# Designing a minibinder for an ArsR family regulator

A tyrosine stands out on the target surface, sitting on a helix beside a strand in a site otherwise rich in arginines. The target is a DNA-binding ArsR family transcriptional regulator from Nonomuraea, and the binder is a 90-residue miniprotein. All structures and outcomes here are computed predictions, judged where the two proteins meet, and none is measured.

Target sequence: MNTPANRPSTWTFLTHHARVLIAVARDPKARVRDLADRIGITQRGVQKILADLYQAGYLTPERVGRRNHYSLNLEGHFRYRTEAGLPVRLLIDIFVDRDTRSYRG

Starting binder: QNEKKEEKKELLSETHKKVKSVFEMLKTNPEKFSAEEAKKIHKEAMNPFYDMIAEIEELEEEEEEEEDDDFDDMSFLLFQADKIIRELEQ

Here is the predicted structure of the unmutated complex.
């Protein structure tokens, strides 16, 4: 149970799957350890999420030296029925192009 | 005390061998397996991999880049095994 002092009490807008996808889009070379620290979950959790994203067709690992880099398929659609007509590129466009300005979020 | 360091090293080595063995089995003779059999064998490697990561995190040892490289290698082999399984389903 990871309980940082400033954690939201009940809910947030994004799932951890979304957070991992966004973080990989920002840094395709990120280590699993870095993703886990940034998001505030376990490395086991990040590994399971990466497997889910791979299974769903949103990312593909590439071996570069002794490290994995991830390429994204941003034309894949959201999975839930209310947004399924939209590509996940829209999610990435909101966050990656604006990572220098947290106010706009 | 190096007992936790040796415990971590041994767990990494044993898990890595398991993941490699499963991958080589599926890579070498994919036709020997139904998709369901391949998924079962894949899970038999995947579960120890996740368990190993959780156990290593609990050991509270200093983090090392070699550990990250080993995790990436095992992860990649599991992705490649999954790709073979998906081809069996087609």
């Amino acid at each position: 149970m990871n309980t940082p002092a400033n954690r939201p009490s009940t809910w947030t807008f994004l799932t951890h799957h979304a957070r991992v996808l966004i973080a990989v889009a920002r840094d395709p070379k990120a280590r699993v350890r870095d993703l886990a620290d940034r998001i505030g979950i376990t490395q086991r959790g990040v590994q399971k999420i990466l497997a889910d994203l791979y299974q769903a067709g949103y990312l593909t690992p590439e071996r570069v030296g002794r490290r994995n880099h991830y390429s994204l398929n941003l034309e894949g659609h959201f999975r839930y029925r209310t947004e399924a007509g939209l590509p996940v590129r829209l999610l990435i466009d909101i966050f990656v192009d604006r990572d220098t300005r947290s106010y706009r979020g | 005390q190096n007992e936790k360091k040796e415990e971590k090293k041994e767990l990494l080595s044993e898990t890595h061998k398991k993941v490699k063995s499963v991958f080589e089995m599926l890579k070498t003779n994919p036709e020997k397996f139904s998709a369901e059999e391949a998924k079962k064998i894949h899970k038999e490697a995947m579960n120890p991999f996740y368990d190993m990561i959780a156990e290593i995190e609990e050991l509270e040892e200093e983090e090392e880049e070699e550990e990250d490289d080993d995790f990436d290698d095992m992860s990649f082999l599991l992705f490649q095994a999954d790709k073979i399984i998906r081809e069996l389903e087609q």

That tyrosine is target Tyr54. Residues below belong to the binder unless marked as the target's. Each mutant is compared with the parent sequence, the best design up to that point.

## The helical faces

Problem: What follows from Tyr50Ile in helix 2 and Phe79His in helix 3?

Solution: The pair is expected to hurt greatly, and no reliable pose emerges. In the parent, Tyr50 lies against target Arg44, Gln47 and Lys48, and Phe79 against target Leu50, Tyr54 and Pro61. Polar histidine may suit the latter, largely nonpolar patch poorly.

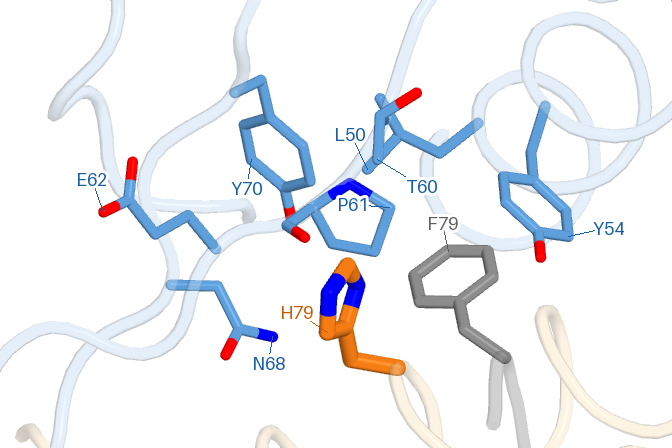
Phe79His on the parent's pose near target Leu50, Tyr54 and Pro61, with the old side chain gray, the new orange and target residues blue. In every panel, a dashed line is a polar contact in that particular model; a bond that most other predictions lack is treated as absent in the text.

Problem: How does Tyr50Arg fare with Asp73Glu in helix 3?

Solution: This mutant is expected to hurt badly and has no dependable placement. Arginine could be repelled by target Arg44 and Lys48, while the longer glutamate may not fit where Asp73 forms a salt bridge with target Arg63.

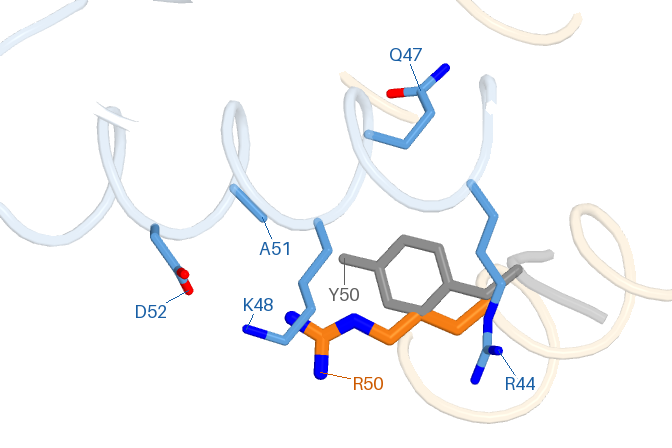
Tyr50Arg with target Arg44, Gln47 and Lys48.

Problem: What do Glu57Leu in helix 2 and Arg86Asn in helix 3 do?

Solution: They are expected to hurt severely, leaving the pose uncertain. Glu57 hydrogen-bonds to the backbone of target Gln43, and Arg86 to that of target Gln55. Leucine's side chain cannot hydrogen-bond, and asparagine may be too short.

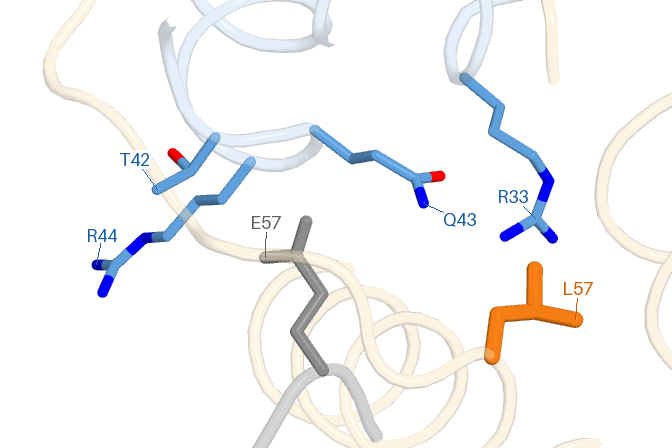
Leucine of Glu57Leu on the parent's pose, near target Thr42, Gln43 and Arg44.

Problem: What if helix 3 takes both Asp72Tyr and Asp73Tyr?

Solution: The change is expected to hurt greatly, with no trustworthy pose. The aspartates pair with target Arg67 and Arg63 respectively, and Asp72 also hydrogen-bonds with target Asn68. Tyrosines remove both charges and may crowd this strand region.

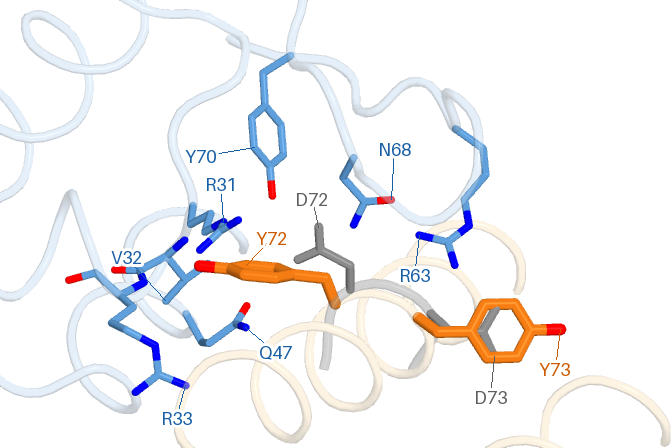
Asp72Tyr and Asp73Tyr on the parent's pose, near target Arg63 and Asn68.

## The loop and its flanking helices

Problem: How does Tyr50Arg behave alongside Glu63Asp in the loop?

Solution: Together they are expected to hurt heavily. Arg50 leaves the tyrosine's partners for target Asp52 and Gln55, and the salt bridge at position 63 moves from target Arg33 to target Arg44. Phe49, Ile53 and Glu57 lose contacts, suggesting that the new bonds displace helix 2.

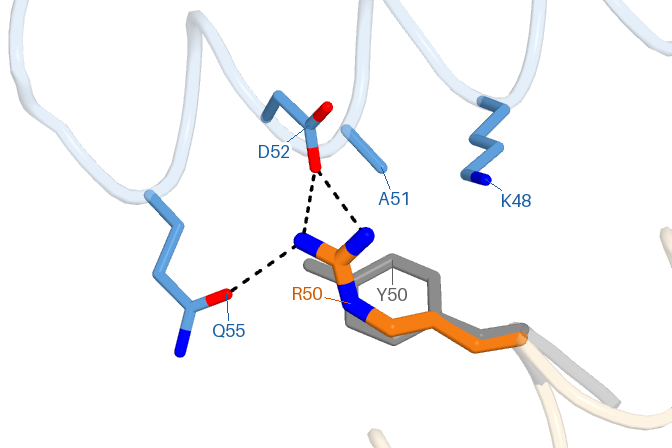
Tyr50Arg near target Asp52 and Gln55, with the old binder laid onto the new pose.

Problem: What comes of Glu57Tyr with Phe76Asp in helix 3?

Solution: These are expected to hurt sharply, and the binder cannot be placed reliably. Phe76 covers target Pro61, Glu62, Arg63 and Asn68, a surface aspartate probably cannot fill. Tyrosine may also disrupt the backbone bond made by Glu57.

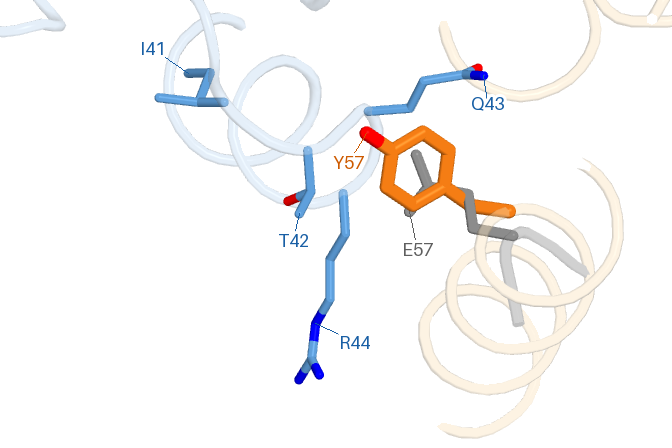
Glu57Tyr on the parent's pose, beside target Thr42, Gln43 and Arg44.

Problem: How do Asp68Glu and Asp82Ile, both in helix 3, compare with the parent?

Solution: They are expected to hurt a great deal, with the pose unresolved. Asp68 bridges target Arg31 and Arg33, where length may matter as well as charge. Isoleucine also cannot reproduce the hydrogen bond from Asp82 to target Gln55.

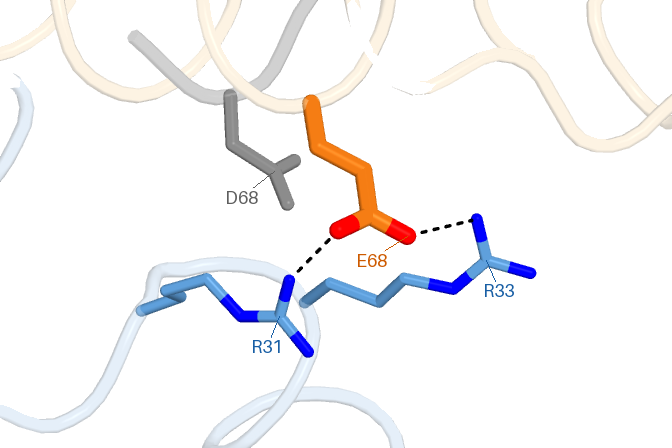
Asp68Glu with target Arg31 and Arg33.

Problem: What is the effect of Ala54Tyr in helix 2 plus Arg86Thr?

Solution: The combination is expected to hurt greatly. Tyrosine, like alanine, only grazes target Arg44, while Thr86 loses the bond to the backbone of target Gln55. Lost reach may contribute, though neither mutation is tested alone.

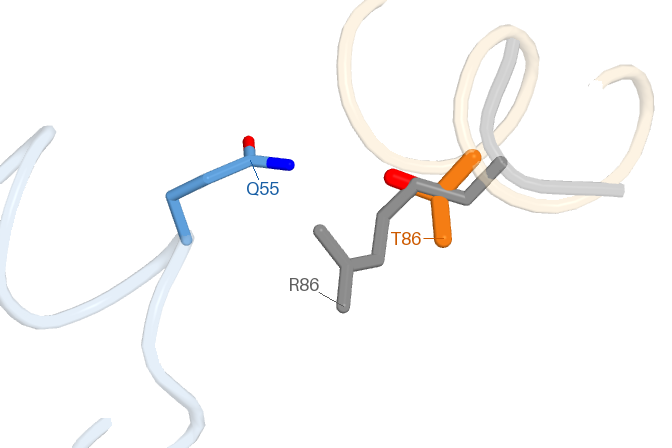
Arg86Thr beside target Gln55.

Problem: What happens when Glu63Asp accompanies Phe79Val?

Solution: This is expected to hurt. Val79 still meets target Tyr54 and Pro61, but loses target Leu50 and the backbone hydrogen bond to target Tyr54. Asp63 again pairs with target Arg44, and the pose shifts, bringing Lys8 close to that like-charged arginine. Valine may underfill the patch.

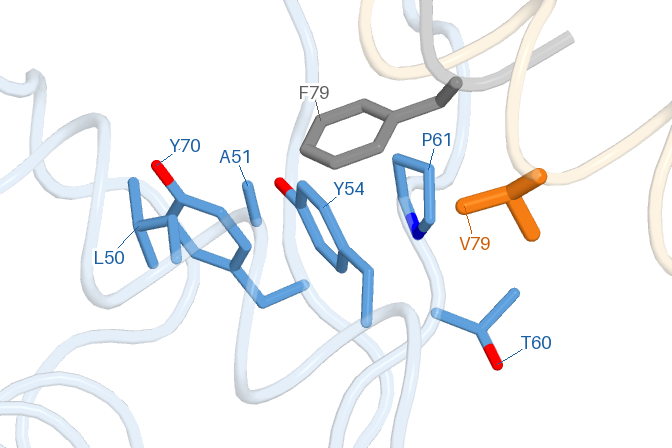
Phe79Val with target Leu50, Tyr54 and Pro61.

## The acidic stretch of helix 3

Problem: How do Glu67Lys and Asp68Asn fare in helix 3?

Solution: They are expected to hurt badly. Position 67 has no stable partner before or after. Asn68 on the binder stays against target Arg31 but loses the salt bridges to it and target Arg33. Making this stretch less negative probably weakens the predicted attraction.

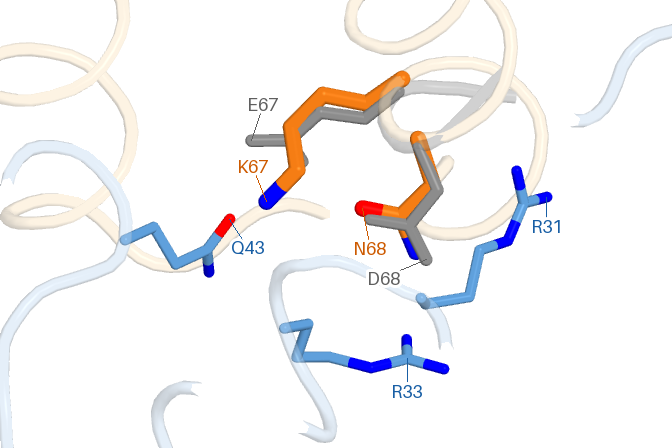
Glu67Lys and Asp68Asn near target Arg31 and Arg33.

Problem: What results from Asp72His with Asp82Tyr?

Solution: The mutant is expected to hurt severely and yields no credible pose. Mostly neutral histidine is a poor substitute in the salt bridge to target Arg67, and tyrosine may be too bulky beside target Tyr54 and Gln55.

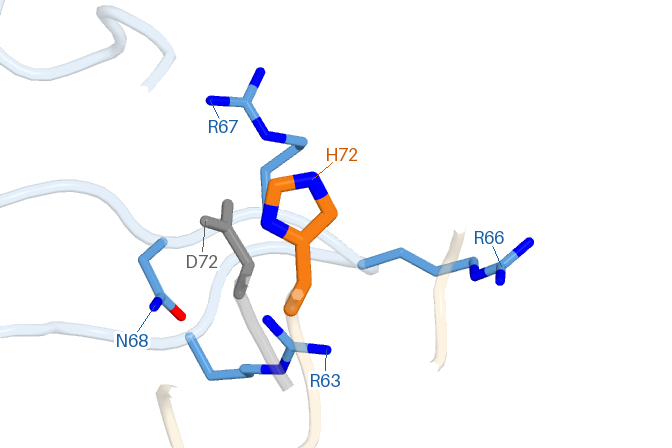
Asp72His on the parent's pose, near target Arg67 and Asn68.

Problem: What do Phe49Asn in helix 2 and Glu67Leu bring?

Solution: They are expected to hurt greatly, with placement uncertain. Phe49 rests on target Gln47, and asparagine offers less surface. Glu67 has no lasting contact here, though its charge could matter at a distance.

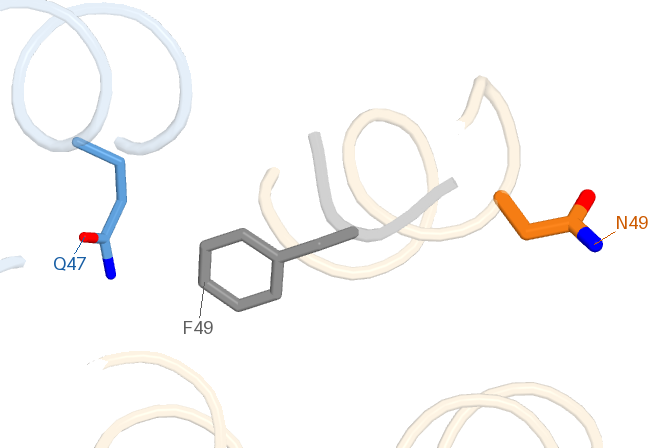
Phe49Asn on the parent's pose, next to target Gln47.

Problem: How does Glu63Tyr combine with Asp72Tyr?

Solution: This pair is expected to hurt heavily, and no convincing pose appears. It removes the acids that pair with target Arg33 and Arg67. Every replacement of Asp72 has fared poorly, hinting at its importance, although each comes with another mutation.

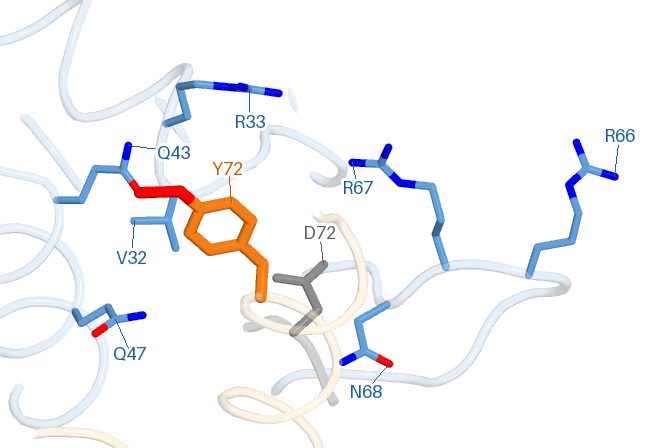
Asp72Tyr with target Arg66, Arg67 and Asn68.

## Around target Arg44, Arg31 and Tyr54

Problem: What follows from Ile53Val in helix 2 and Asp73Ala?

Solution: The pair is expected to help, and it becomes the parent sequence. Val53 keeps target Gln43 and Arg44 while losing target Gln47, and Ala73 gives up the salt bridge to target Arg63. Meanwhile Ala54 settles against target Arg44, and Ser75 hydrogen-bonds to target Asn68. Smaller side chains may permit a closer fit, but the credit cannot be divided.

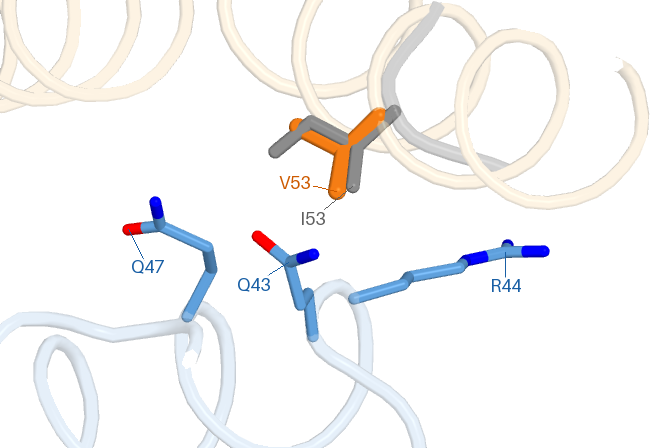
Ile53Val with target Gln43, Arg44 and Gln47.

Problem: How do Glu67Lys and Asp68Asn fare on this parent?

Solution: Again they are expected to hurt greatly. Glu67 now pairs with target Arg33, and lysine forfeits that bond. Position 68 loses its salt bridges, as does Asp72 with target Arg67. New pairings of Glu65 and Asp69 with target Arg31 apparently do not compensate.

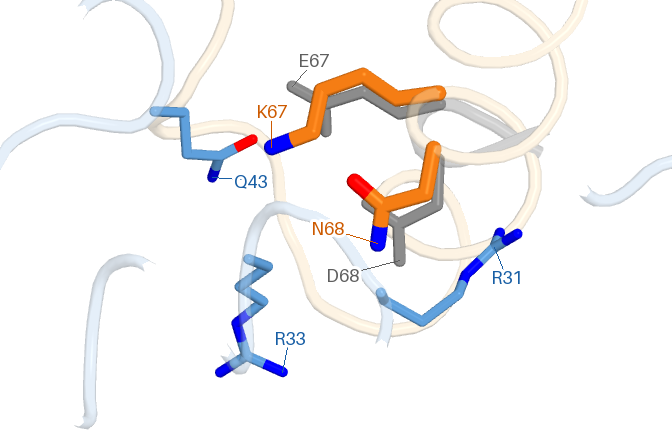
Glu67Lys and Asp68Asn with target Arg31, Arg33 and Gln43.

Problem: What about Asp69Trp and Phe79Leu in helix 3?

Solution: They are expected to hurt badly. Trp69 loses the contact with target Arg66. Leu79 stays on the nonpolar patch and adds target Ala51, but loses target Tyr70 and the backbone bond to target Tyr54. Asp68 and Asp72 also lose contacts, suggesting a disturbance along the helix.

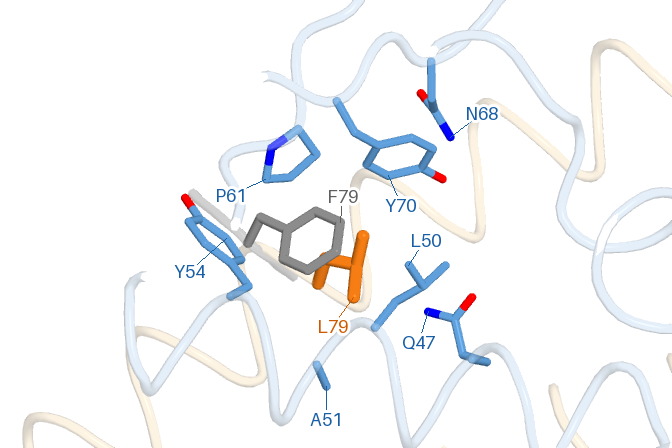
Phe79Leu among target Leu50, Ala51, Tyr54, Pro61 and Tyr70.

Problem: What do Ala73Ser and Phe79Gln do?

Solution: These are expected to hurt severely, leaving no reliable pose. Ala73 hardly reaches target Arg63, so the likelier cause is polar glutamine replacing the ring against target Leu50, Tyr54 and Pro61.

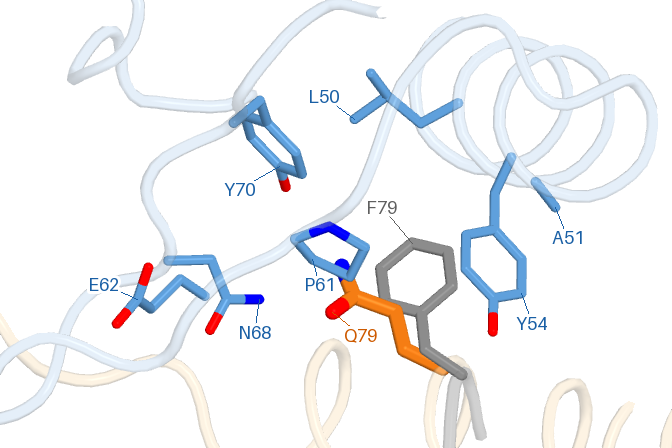
Phe79Gln on the parent's pose, near target Leu50, Tyr54 and Pro61.

Problem: What is the effect of Tyr50Leu with Glu63Ile?

Solution: This mutant is expected to help and is carried forward as the parent sequence. Leucine keeps the tyrosine's contacts with target Arg44, Gln47 and Lys48, while Ile63 only brushes target Arg33. Salt bridges from positions 51 and 63 disappear, but Met46 gains target Ala51, Phe79 target Thr60, and Asp82 closer contact with target Gln55. Better packing may outweigh the losses, though neither mutation is isolated.

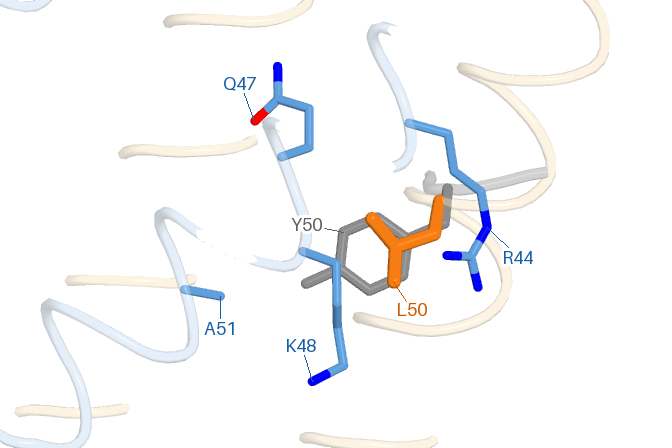
Tyr50Leu with target Arg44, Gln47, Lys48 and Ala51.

Problem: How do Ala54Gly and Glu65Asp, in helices 2 and 3, fare?

Solution: They are expected to make little difference, so the parent stays. Gly54 pulls away from target Arg44. Asp65 gains salt bridges to target Arg31 and Arg33, while Asp68 loses its bridge to the latter. Gains and losses may cancel.

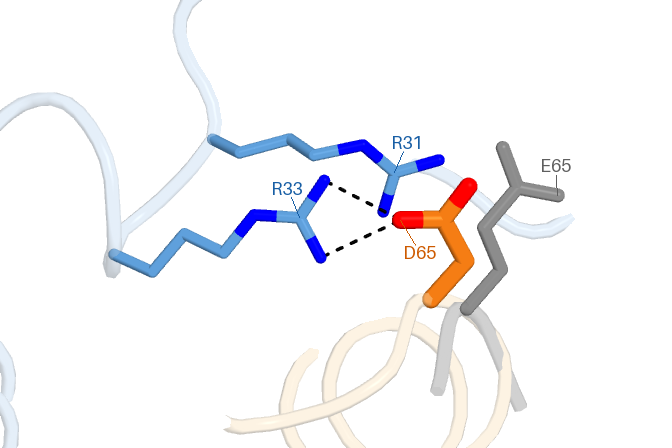
Glu65Asp beside target Arg31 and Arg33.

## The whole interface

The best design carries Tyr50Leu, Ile53Val, Glu63Ile and Asp73Ala. Its interface is confidently modelled, and it is predicted to be far better than the start.

Final binder: QNEKKEEKKELLSETHKKVKSVFEMLKTNPEKFSAEEAKKIHKEAMNPFLDMVAEIEELEEEIEEEEDDDFDAMSFLLFQADKIIRELEQ

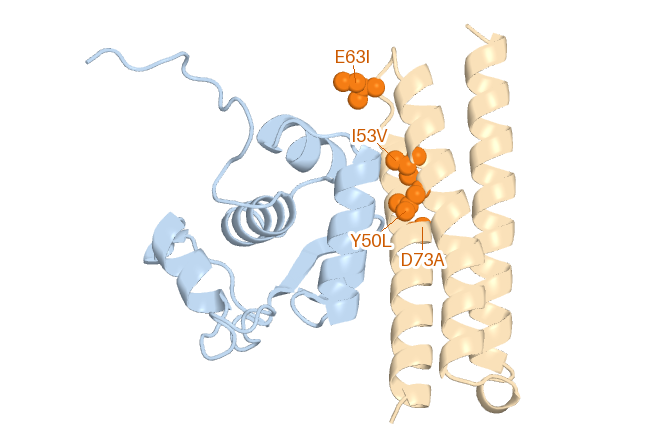
The final complex, with the target pale blue, the binder pale orange and side chains that differ from the start as orange spheres.

Because mutations come in pairs, lessons about single positions are inferences. On helix 2, the predictions favor Phe49 against target Gln47, nonpolar Leu50 and Val53 along target Arg44 and Gln47, and Glu57 bonding to the backbone of target Gln43 and Arg44. Shape seems to matter at position 50, since mutants with isoleucine fare poorly, as do those with arginine.

On helix 3, they favor short acids at 68, 69 and 72, facing target Arg31 and Arg33, Arg66, and Arg67 respectively. They also favor phenylalanines at 76 and 79 over target Pro61 and Tyr54, followed by Asp82 and the long Arg86 near target Tyr54 and Gln55. Not every salt bridge appears necessary, as isoleucine at 63 and alanine at 73 show. The changes to avoid are positive charge facing the target's arginines, neutral or bulky replacements for the key aspartates, and smaller or polar residues in place of the phenylalanines.